Reading a nanobody interface on 7-carboxy-7-deazaguanine synthase, one question at a time

The target is 7-carboxy-7-deazaguanine synthase from a Gammaproteobacteria bacterium.

Target sequence: MNISELFHSIQGEGHLTGKPMFFIRTQGCSVKCPIREVCDQPESLGFKGGTRYTPAELAALALAAVGPRGWVSITGGEPLEQSDFDELVIACRQADLFINVQTSGLKRVNAPWDWCTVSPKAPVAQLQLLFAQELKVVFTGQSLAVLTDYYQQFSASNYYLQPCWRDGGCNTQETLDKVYELNRLGMQWEFSAQWHKYLGVR

Starting nanobody, numbered sequentially from its first residue: QVQLQESGGGLVQPGGSLRLSCIASGRTDSIYLMGWFRQVPGKERTFVSGIELYNGTTYYVNSVKGRFTISRDRAKNTVYLQMNSLKPEDTAVYYCAALVVGEEPYYWGQGTQVTVSS

In silico complex, binder last:
């Protein structure tokens, strides 16, 4: 796999907030998304760069970092574009690790992960992943209709709206107001912060 | 090489109930998830409900939550969709689907017609 970075931290976003994890950030993303210019990980978008690791090497590093029954977060660029992604999931399970996957949902790989978070960058009709434990939408001003389509057509146990960091600020209040608007219509959206940015961790 | 056989479709009145069944055969030990899609004529197949076979995690689209229940019988390689409080908008062909670890395409059954009409 082509890897941008490996590190220990806490999960700062979504339902798993506060869990210590070993993060495997893959290199490369072919996803065309409206927030590409404000992507939190712009260095991981290109297919050039990064370091090559085998799935077995990554699972061993993760096991050494978090121990058995510890959590691995596989993210990136787009981790599902890596040809050996399913081998990594299998290797991590053989090491007795819990597996979180963070993806755009534009690609689908059938692997036995424990927790999938989909952060969609395209309309729900274009997603290949139609269900996950968690849908986490970065709020860039999407219409009520777009957000309602995600809620109605994507099956998740948890629906999050998350503020977007742009040019000297974060649209926190606008995002919160949108969560209240959606929920007044009978939906069940939650707010997700990026706590690692406020705590000063990676 | 997974084969899927649906049964249990039919005609019911609004508010009625049906139970769909799907039996998997062939390479069933590699199946990650089984579930149901539905298709209205002139539209694409849409996801309805699914169950992960190794941990029992269930998925429902919001239009069926509280009315439909997916379950499994591991010994028989069978999943069920209990459909209660049926509405005319539930009228569709229901397809059983299976996902296999490391493979991308869904395996599909032949489909079973569900018609909700007075």
């Amino acid at each position: 796999m082509n890897i941008s970075e490996l590190f220990h931290s806490i999960q700062g976003e979504g339902h798993l907030t506060g869990k210590p994890m070993f993060f495997i950030r893959t290199q490369g993303c072919s996803v065309k998304c409206p927030i590409r210019e404000v992507c939190d990980q712009p260095e991981s978008l290109g297919f050039k760069g990064g370091t090559r690791y085998t799935p077995a090497e990554l699972a061993a590093l993760a096991l050494a970092a978090v121990g058995p029954r510890g959590w691995v977060s596989i993210t990136g660029g787009e981790p599902l574009e890596q040809s050996d992604f399913d081998e990594l999931v299998i290797a991590c399970r053989q090491a007795d690790l819990f597996i979180n996957v963070q993806t755009s949902g534009l690609k689908r790989v059938n692997a036995p992960w424990d927790w999938c978070t989909v952060s969609p960058k395209a309309p729900v009709a274009q997603l290949q992943l139609l269900f996950a434990q968690e849908l986490k939408v970065v709020f860039t001003g999407q219409s009520l209709a777009v957000l309602t389509d995600y809620y109605q057509q994507f099956s998740a146990s948890n629906y999050y709206l998350q503020p977007c960091w742009r040019d000297g600020g974060c649209n926190t209040q606008e995002t919160l107001d949108k969560v209240y608007e959606l929920n007044r219509l009978g939906m069940q959206w939650e707010f997700s912060a990026q706590w690692h940015k406020y705590l000063g961790v990676r | 090489q997974v084969q899927l056989q649906e049964s249990g479709g039919g005609l019911v009145q609004p508010g009625g109930s049906l139970r769909l069944s799907c039996i998997a055969s062939g390479r069933t030990d590699s199946i990650y998830l089984m579930g149901w899609f539905r298709q209205v004529p002139g539209k694409e197949r849409t996801f309805v409900s699914g169950i992960e076979l190794y941990n029992g995690t269930t998925y429902y689209v919001n239009s069926v939550k509280g009315r439909f229940t997916i379950s499994r019988d591991r010994a028989k390689n069978t999943v069920y969709l209990q459909m209660n409080s049926l509405k005319p908008e539930d009228t569709a062909v229901y397809y059983c689907a299976a996902l296999v670890v490391g493979e991308e395409p869904y395996y599909w059954g032949q489909g079973t017609q569900v018609t909700v009409s007075s």

Every structure and every binding outcome described here is a computer prediction, not a laboratory measurement.

1. Q: Are proline in place of Leu33 (CDR1), arginine in place of Tyr54 (CDR2) and aspartate in place of Pro105 (CDR3) together expected to increase the affinity of the binder for the target? In the starting design, which is the first incumbent, Leu33 packs against the target's Phe131, Tyr54 lies against its Pro112, and Pro105 only grazes its Arg108.

A: No; a decrease is expected. The candidate's modelled placement is too uncertain to read new contacts from. Two new charges and the loss of nonpolar surface may suit this site poorly, but the three substitutions can't be judged separately. The incumbent stays.

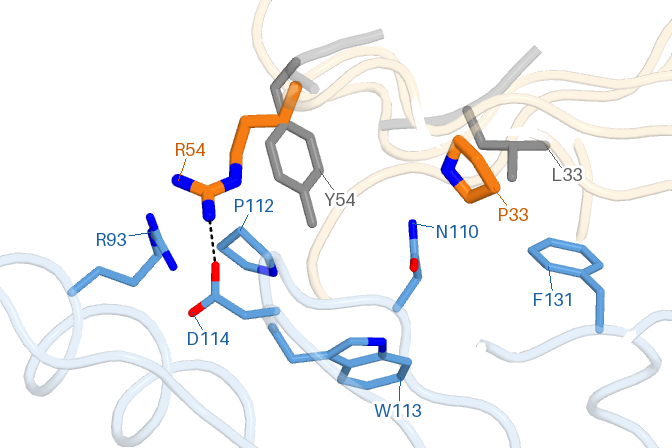
Close-up of arginine in place of Tyr54 and proline in place of Leu33, with old side chains gray, new ones orange and target residues blue, among them Pro112 and Phe131. Each close-up shows one of several predicted models, with close polar atoms joined by dashes; the discussion ignores those that don't recur across predictions.

2. Q: Is binding to the target preserved, improved, or reduced following aspartate in place of Leu99? This CDR3 leucine packs against the target's Asn110.

A: Preserved, according to the prediction. Asp99 forms a salt bridge with the target's Arg108, a natural pairing of opposite charges. That gain perhaps offsets the leucine packing that is given up. A tie doesn't displace the incumbent, so Leu99 remains.

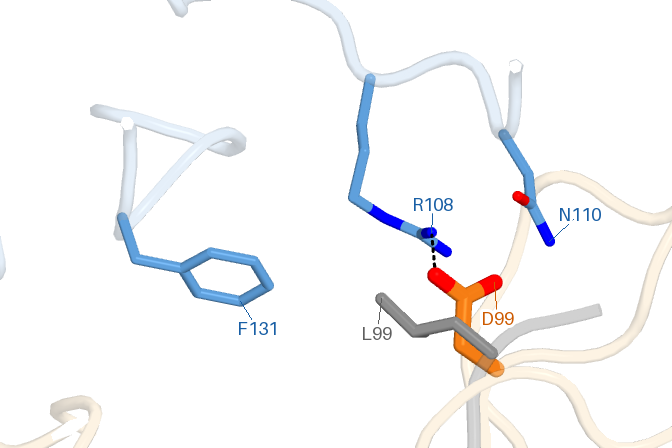
Close-up of aspartate in place of Leu99, with Arg108, Asn110 and Phe131 of the target.

3. Q: If phenylalanine were put in place of Tyr106, would you call the result a stronger or weaker binder? Tyr106, in CDR3, packs against the target's Arg108.

A: Weaker, by prediction. The substitution keeps the aromatic ring and removes only the hydroxyl, so that polar group may matter. The model doesn't place the candidate reliably enough to show how. The incumbent is unchanged.

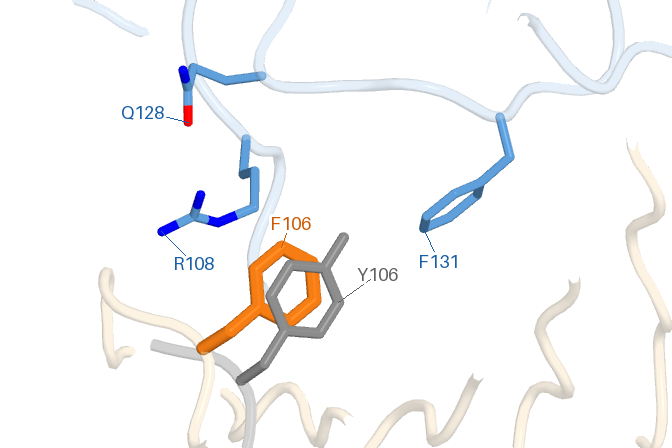
Close-up of phenylalanine in place of Tyr106, with Arg108, Gln128 and Phe131 of the target.

4. Q: Hey, phenylalanine in place of Leu33, phenylalanine in place of Tyr54 and proline in place of Val101, all at once: good idea or bad idea for binding? Leu33 packs against the target's Phe131 and Tyr54 against its Pro112, while Val101, in CDR3, has only slight contact with Asn110 and Pro112.

A: Neither, really. Binding is predicted to hold steady. Phe33 still packs against Phe131, Phe54 still packs against Pro112, and Pro101 keeps a faint contact with Asn110. Nonpolar side chains replace nonpolar or aromatic ones, which may be why little changes. The incumbent stays as it was.

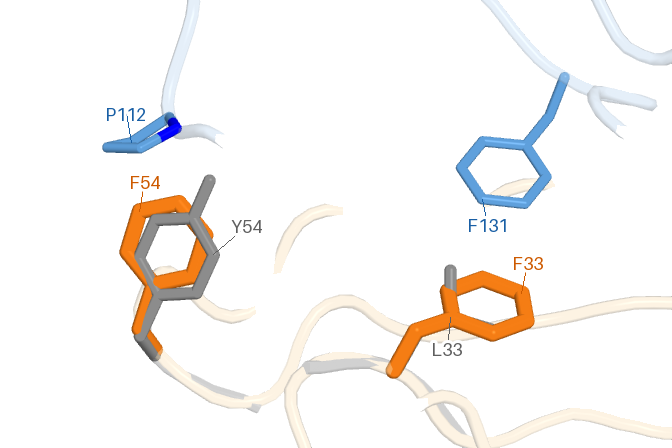
Close-up of phenylalanine in place of Tyr54 and of Leu33, with the old binder laid onto the new pose and the target's Pro112 and Phe131 drawn.

5. Q: Is threonine in place of Tyr59 expected to increase the affinity of the binder for the target? Tyr59, in CDR2, packs against the target's Phe131 and Ala132 and hydrogen-bonds to Gln133.

A: No; a large decrease is expected. Threonine has a hydroxyl but no aromatic ring, so it probably can't cover the same nonpolar surface. The candidate's own pose is too uncertain to confirm which contacts go. Tyr59 stays in the incumbent.

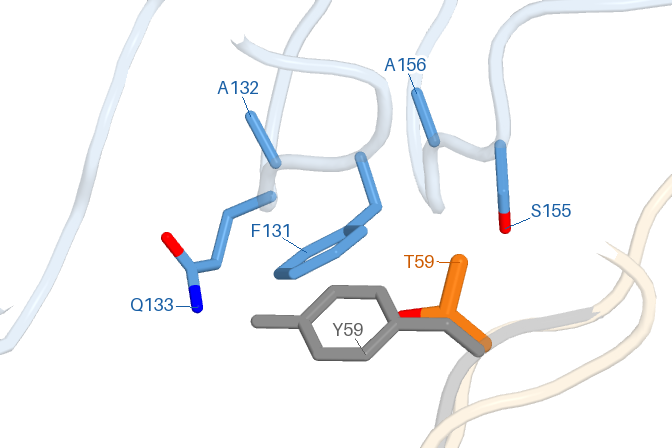
Close-up of threonine in place of Tyr59, with the variant laid onto the earlier design's pose and target residues including Phe131, Ala132 and Gln133.

6. Q: Is binding to the target preserved, improved, or reduced following serine in place of Tyr59? The tyrosine's contacts are those just described: Phe131, Ala132 and Gln133 of the target.

A: Reduced, and by a wide margin in the prediction. Serine is smaller still, and it too lacks the ring that packs against Phe131. That loss is the likely reason, although again no dependable pose shows it. The incumbent holds.

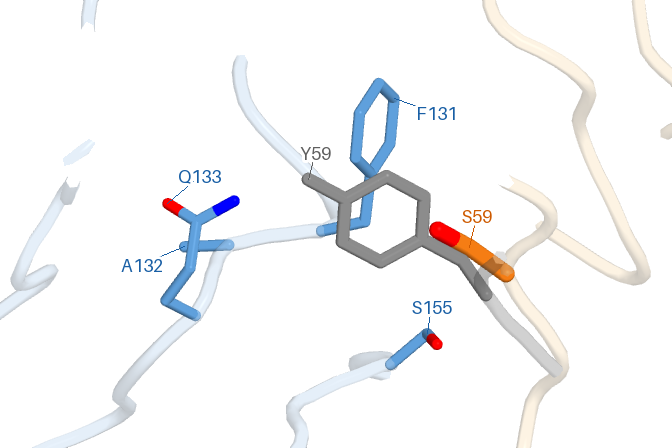
Close-up of serine in place of Tyr59, with Phe131, Ala132, Gln133 and Ser155 of the target.

7. Q: If lysine were put in place of Tyr106, would you call the result a stronger or weaker binder? The tyrosine packs against the target's Arg108.

A: Weaker is the prediction. Lysine brings a positive charge to a position beside a positively charged arginine, and like charges repel. This is an inference, since the candidate's pose isn't clear enough to reveal its contacts. The incumbent keeps Tyr106.

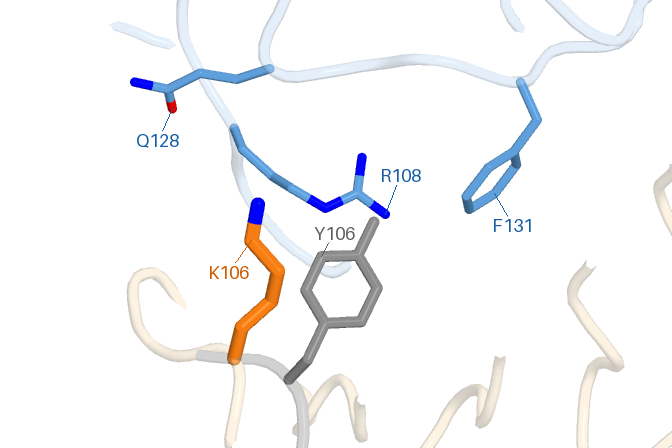
Close-up of lysine in place of Tyr106, with Arg108, Gln128 and Phe131 of the target.

8. Q: Hey, glycine in place of Leu99, isoleucine in place of Val100 and glutamine in place of Tyr106: good idea or bad idea for binding? All three sit in CDR3. Leu99 packs against the target's Asn110, Val100 hydrogen-bonds to Asn110 through its backbone, and Tyr106 packs against Arg108.

A: Bad idea; binding is predicted to drop. Glycine has no side chain to pack with, and glutamine has no aromatic ring, so lost packing is a plausible cause. The pose is unreliable, and the trial can't say which substitution does the damage. The incumbent remains the starting design.

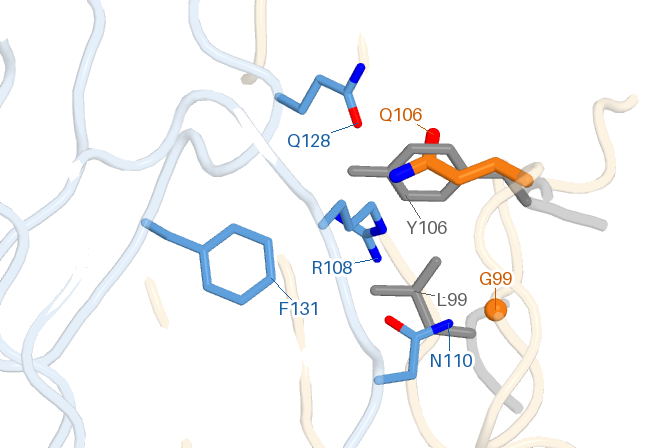
Close-up of glutamine in place of Tyr106 and glycine in place of Leu99, with target residues including Arg108, Asn110 and Phe131.

9. Q: Are phenylalanine in place of Tyr32 (CDR1), leucine in place of Val101 (CDR3) and glutamine in place of Glu104 (CDR3) together expected to increase the affinity of the binder for the target? Tyr32 packs against the target's Ala111 and Pro112, Val101 makes slight contact with Asn110 and Pro112, and the backbone of Glu104 hydrogen-bonds to Arg108.

A: Yes, an increase is expected. Phe32 packs against Asn110 as well as Ala111 and Pro112, and Leu101 packs against Ile90 and Ala111. Gln104 has no steady contact with the target. Added nonpolar packing may outweigh the lost hydrogen bond, though the credit can't be divided among the three. All three substitutions carry forward in the new incumbent.

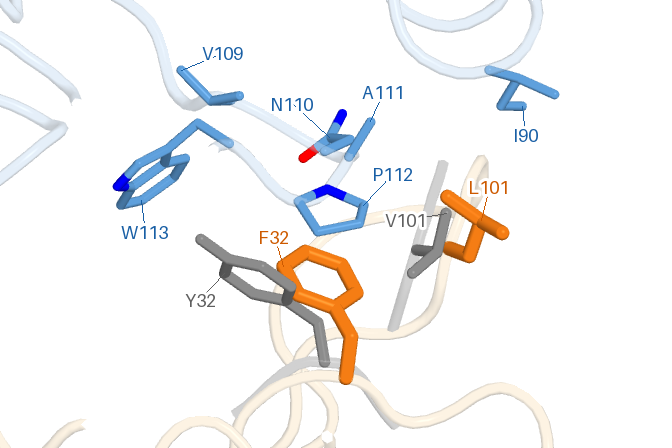
Close-up of phenylalanine in place of Tyr32 and leucine in place of Val101, with target residues including Ile90, Asn110, Ala111 and Pro112.

10. Q: Is binding to the target preserved, improved, or reduced following phenylalanine in place of Tyr106, now in the new incumbent? Tyr106 still packs against the target's Arg108.

A: Reduced, the prediction says. Phe106 also packs against Arg108, so the listed contacts don't explain the drop. The missing hydroxyl is the only chemical difference and so the natural suspect. Tyr106 stays.

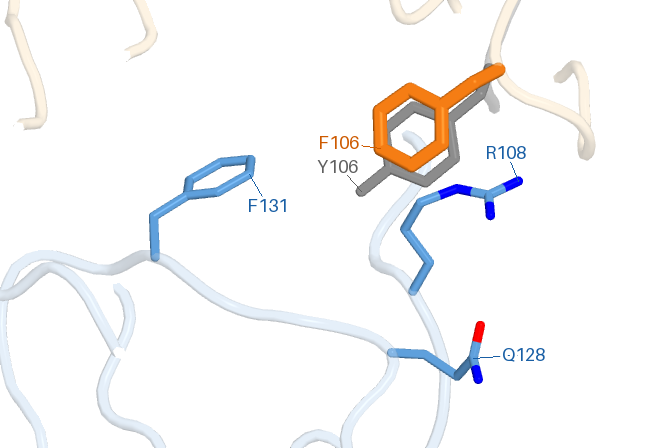
Close-up of phenylalanine in place of Tyr106 in the later incumbent, with Arg108, Gln128 and Phe131 of the target.

11. Q: If leucine were put in place of Tyr59, would you call the result a stronger or weaker binder? Tyr59 packs against the target's Phe131 and Ala132 and hydrogen-bonds to Gln133.

A: Much weaker, by prediction. Leucine is nonpolar and fairly bulky, but it has neither an aromatic ring nor a group that can hydrogen-bond to Gln133. Greasiness alone therefore seems insufficient here, though the pose is too uncertain to show the new contacts. The incumbent is untouched.

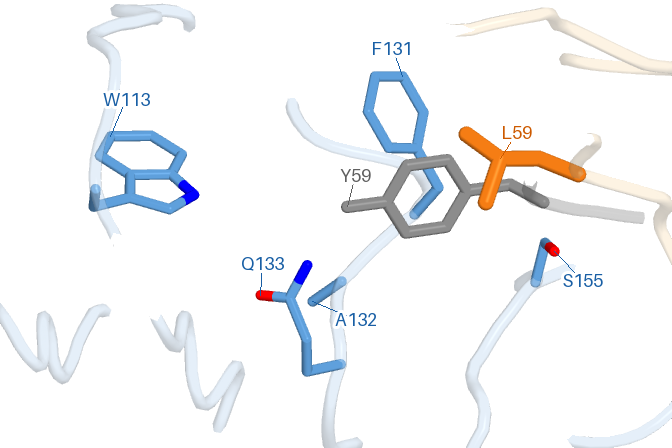
Close-up of leucine in place of Tyr59, with target residues including Phe131, Ala132 and Gln133.

12. Q: Hey, valine in place of Phe32, phenylalanine in place of Leu101 and leucine in place of Gly102: good idea or bad idea for binding? Phe32 packs against the target's Asn110, Ala111 and Pro112, Leu101 against Ile90 and Ala111, and Gly102 shares a backbone-to-backbone hydrogen bond with Asn110.

A: Bad idea; predicted binding falls. Val32 keeps only a light contact with Asn110, Phe101 packs against Ile90 and Pro112, and Leu102 packs against Asp86 in place of the backbone hydrogen bond. Leu99 gains packing against Asn110, while Tyr59 loses its packing against Ala132. Valine's smaller size may contribute, but the three changes can't be untangled. The incumbent stays.

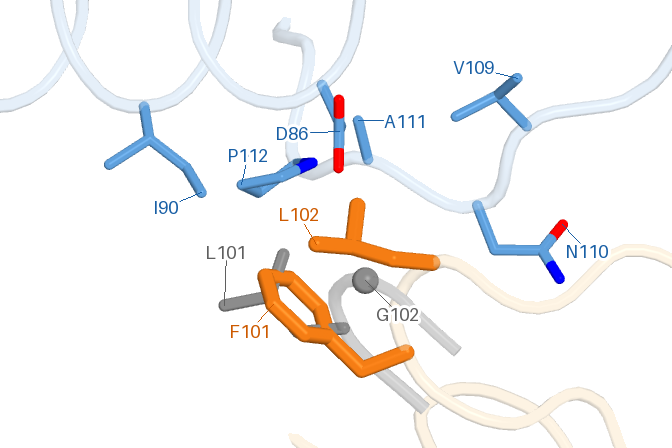
Close-up of phenylalanine in place of Leu101 and leucine in place of Gly102, with target residues including Asp86, Ile90, Asn110 and Pro112.

13. Q: Is threonine in place of Glu103 expected to increase the affinity of the binder for the target? Glu103, in CDR3, has only a glancing contact with the target's Asn110 in this incumbent.

A: Yes, a large increase is expected. Thr103 touches Asn110 just as lightly, so the contacts don't account for the gain. Removing a negative charge may help, but that is only a guess from the chemistry. Thr103 carries forward in the new incumbent.

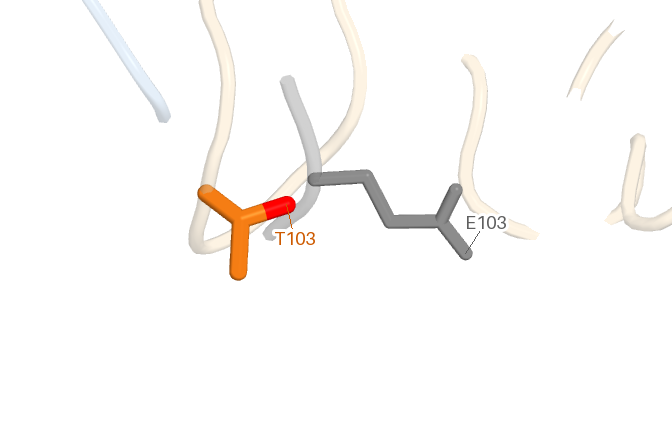
Close-up of threonine in place of Glu103, where no target residue is close enough to be drawn.

14. Q: Is binding to the target preserved, improved, or reduced following tyrosine in place of Phe32? The phenylalanine packs against the target's Asn110, Ala111 and Pro112.

A: Reduced, by a large margin in the prediction. Tyr32 keeps all that packing, and its side chain even hydrogen-bonds to the backbone of Ala111. Lys65, Leu99 and Val100 gain contacts too, while the Tyr106 side chain loses a hydrogen bond to the backbone of Gln128. The tally doesn't explain so large a fall; perhaps the added hydroxyl suits this mostly nonpolar spot poorly. Phe32 stays.

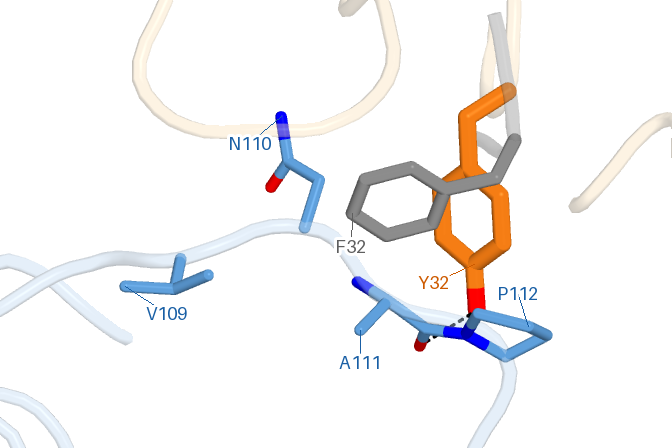
Close-up of tyrosine in place of Phe32, with Val109, Asn110, Ala111 and Pro112 of the target.

15. Q: If arginine were put in place of Glu52, would you call the result a stronger or weaker binder? Glu52, in CDR2, lightly touches the target's Trp113 and Gln133.

A: Much weaker, by prediction, despite a busier contact list. Arg52 packs against Trp113, and its side chain hydrogen-bonds to the backbone of Ala111. Phe37, Tyr54 and Leu99 gain contacts as well, and only the Tyr106 bond to Gln128 is lost. The contacts leave this result unexplained. The incumbent keeps Glu52.

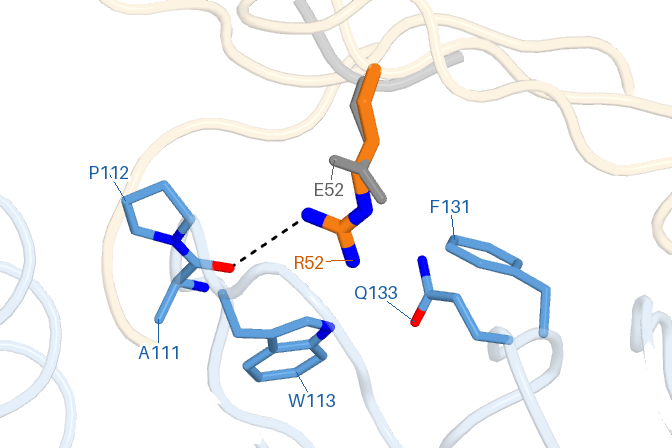
Close-up of arginine in place of Glu52, with target residues including Ala111, Trp113 and Gln133.

16. Q: Hey, glutamine in place of Thr103: good idea or bad idea for binding? The threonine lightly touches the target's Asn110.

A: Good idea, predicted affinity rises. Gln103 makes light contact with Val109 as well as Asn110. Its longer, uncharged polar side chain may reach a little further, though such slight contacts are thin evidence. Gln103 carries forward in the new incumbent.

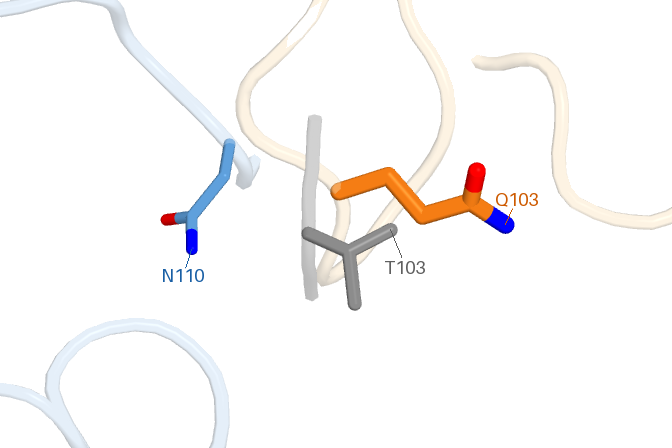
Close-up of glutamine in place of Thr103, with Asn110 of the target.

17. Q: Is aspartate in place of Leu99 expected to increase the affinity of the binder for the target, now that the incumbent has changed? Here Leu99 lightly touches the target's Val109 and Phe131.

A: No; a decrease is expected. Asp99 forms a salt bridge with Arg108 and a hydrogen bond to Asn110, and Val100 and Gln103 gain contacts. But Leu101 loses its packing against Ile90 and Ala111, and Tyr106 loses its hydrogen bond to the backbone of Gln128. The lost packing may cost more than the charge pairing returns. In trial 2, residue 101 was a valine with little packing to lose. The incumbent keeps Leu99.

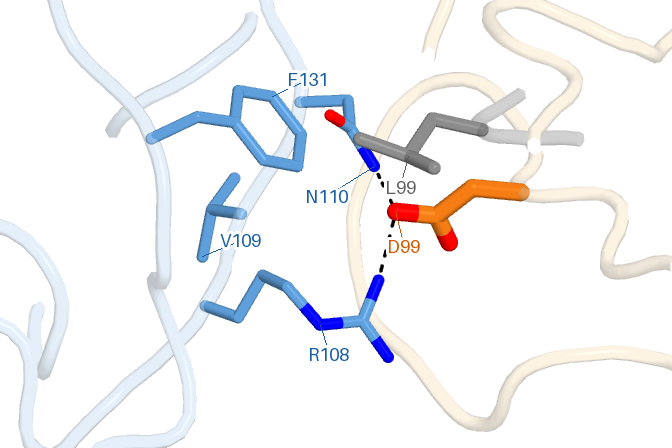
Close-up of aspartate in place of Leu99 in the last incumbent, with Arg108, Val109, Asn110 and Phe131 of the target.

The overall best is therefore the candidate from trial 16, predicted to bind far better than the start. It carries Phe32, Leu101, Gln103 and Gln104.

Final sequence: QVQLQESGGGLVQPGGSLRLSCIASGRTDSIFLMGWFRQVPGKERTFVSGIELYNGTTYYVNSVKGRFTISRDRAKNTVYLQMNSLKPEDTAVYYCAALVLGQQPYYWGQGTQVTVSS

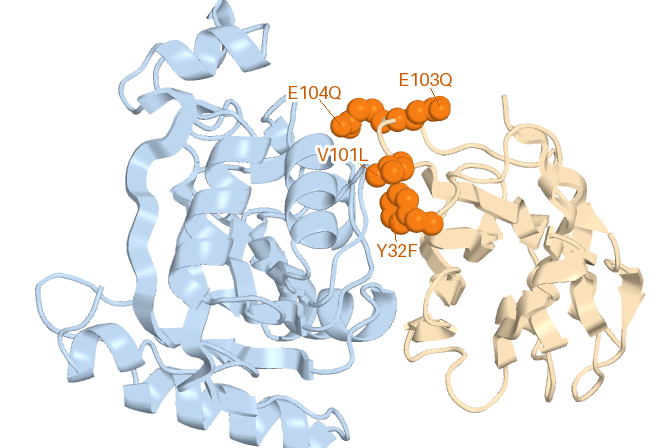
The whole final complex, with the target pale blue, the binder pale orange and the side chains that differ from the start shown as orange spheres.

What this target wants from a binder

The predictions favor an aromatic and nonpolar core with well-placed polar groups. Tyr59 is the clearest anchor: it meets the target's Phe131, Ala132 and Gln133, and threonine, serine and leucine all fare far worse there. Keep Tyr106 too, since phenylalanine and lysine each lower the prediction on their own.

At position 32, phenylalanine is favored over tyrosine against Asn110, Ala111 and Pro112. Leucine at 101 packs against Ile90 and Ala111, but it arrives with other substitutions, so its own share is unproven. Position 33 wants a nonpolar side chain facing Phe131, and either leucine or phenylalanine seems to serve. Around them, Phe47, Tyr60 and Asn62 of the framework and the backbone of Gly102 complete the modelled interface.

At position 103, an uncharged polar residue is favored over glutamate, with glutamine ahead of threonine. Avoid arginine at 52, and be wary of aspartate at 99: its salt bridge with Arg108 looks attractive but never improves the prediction. The broader lesson is that an extra contact is not always a gain, because it can come at the expense of packing elsewhere.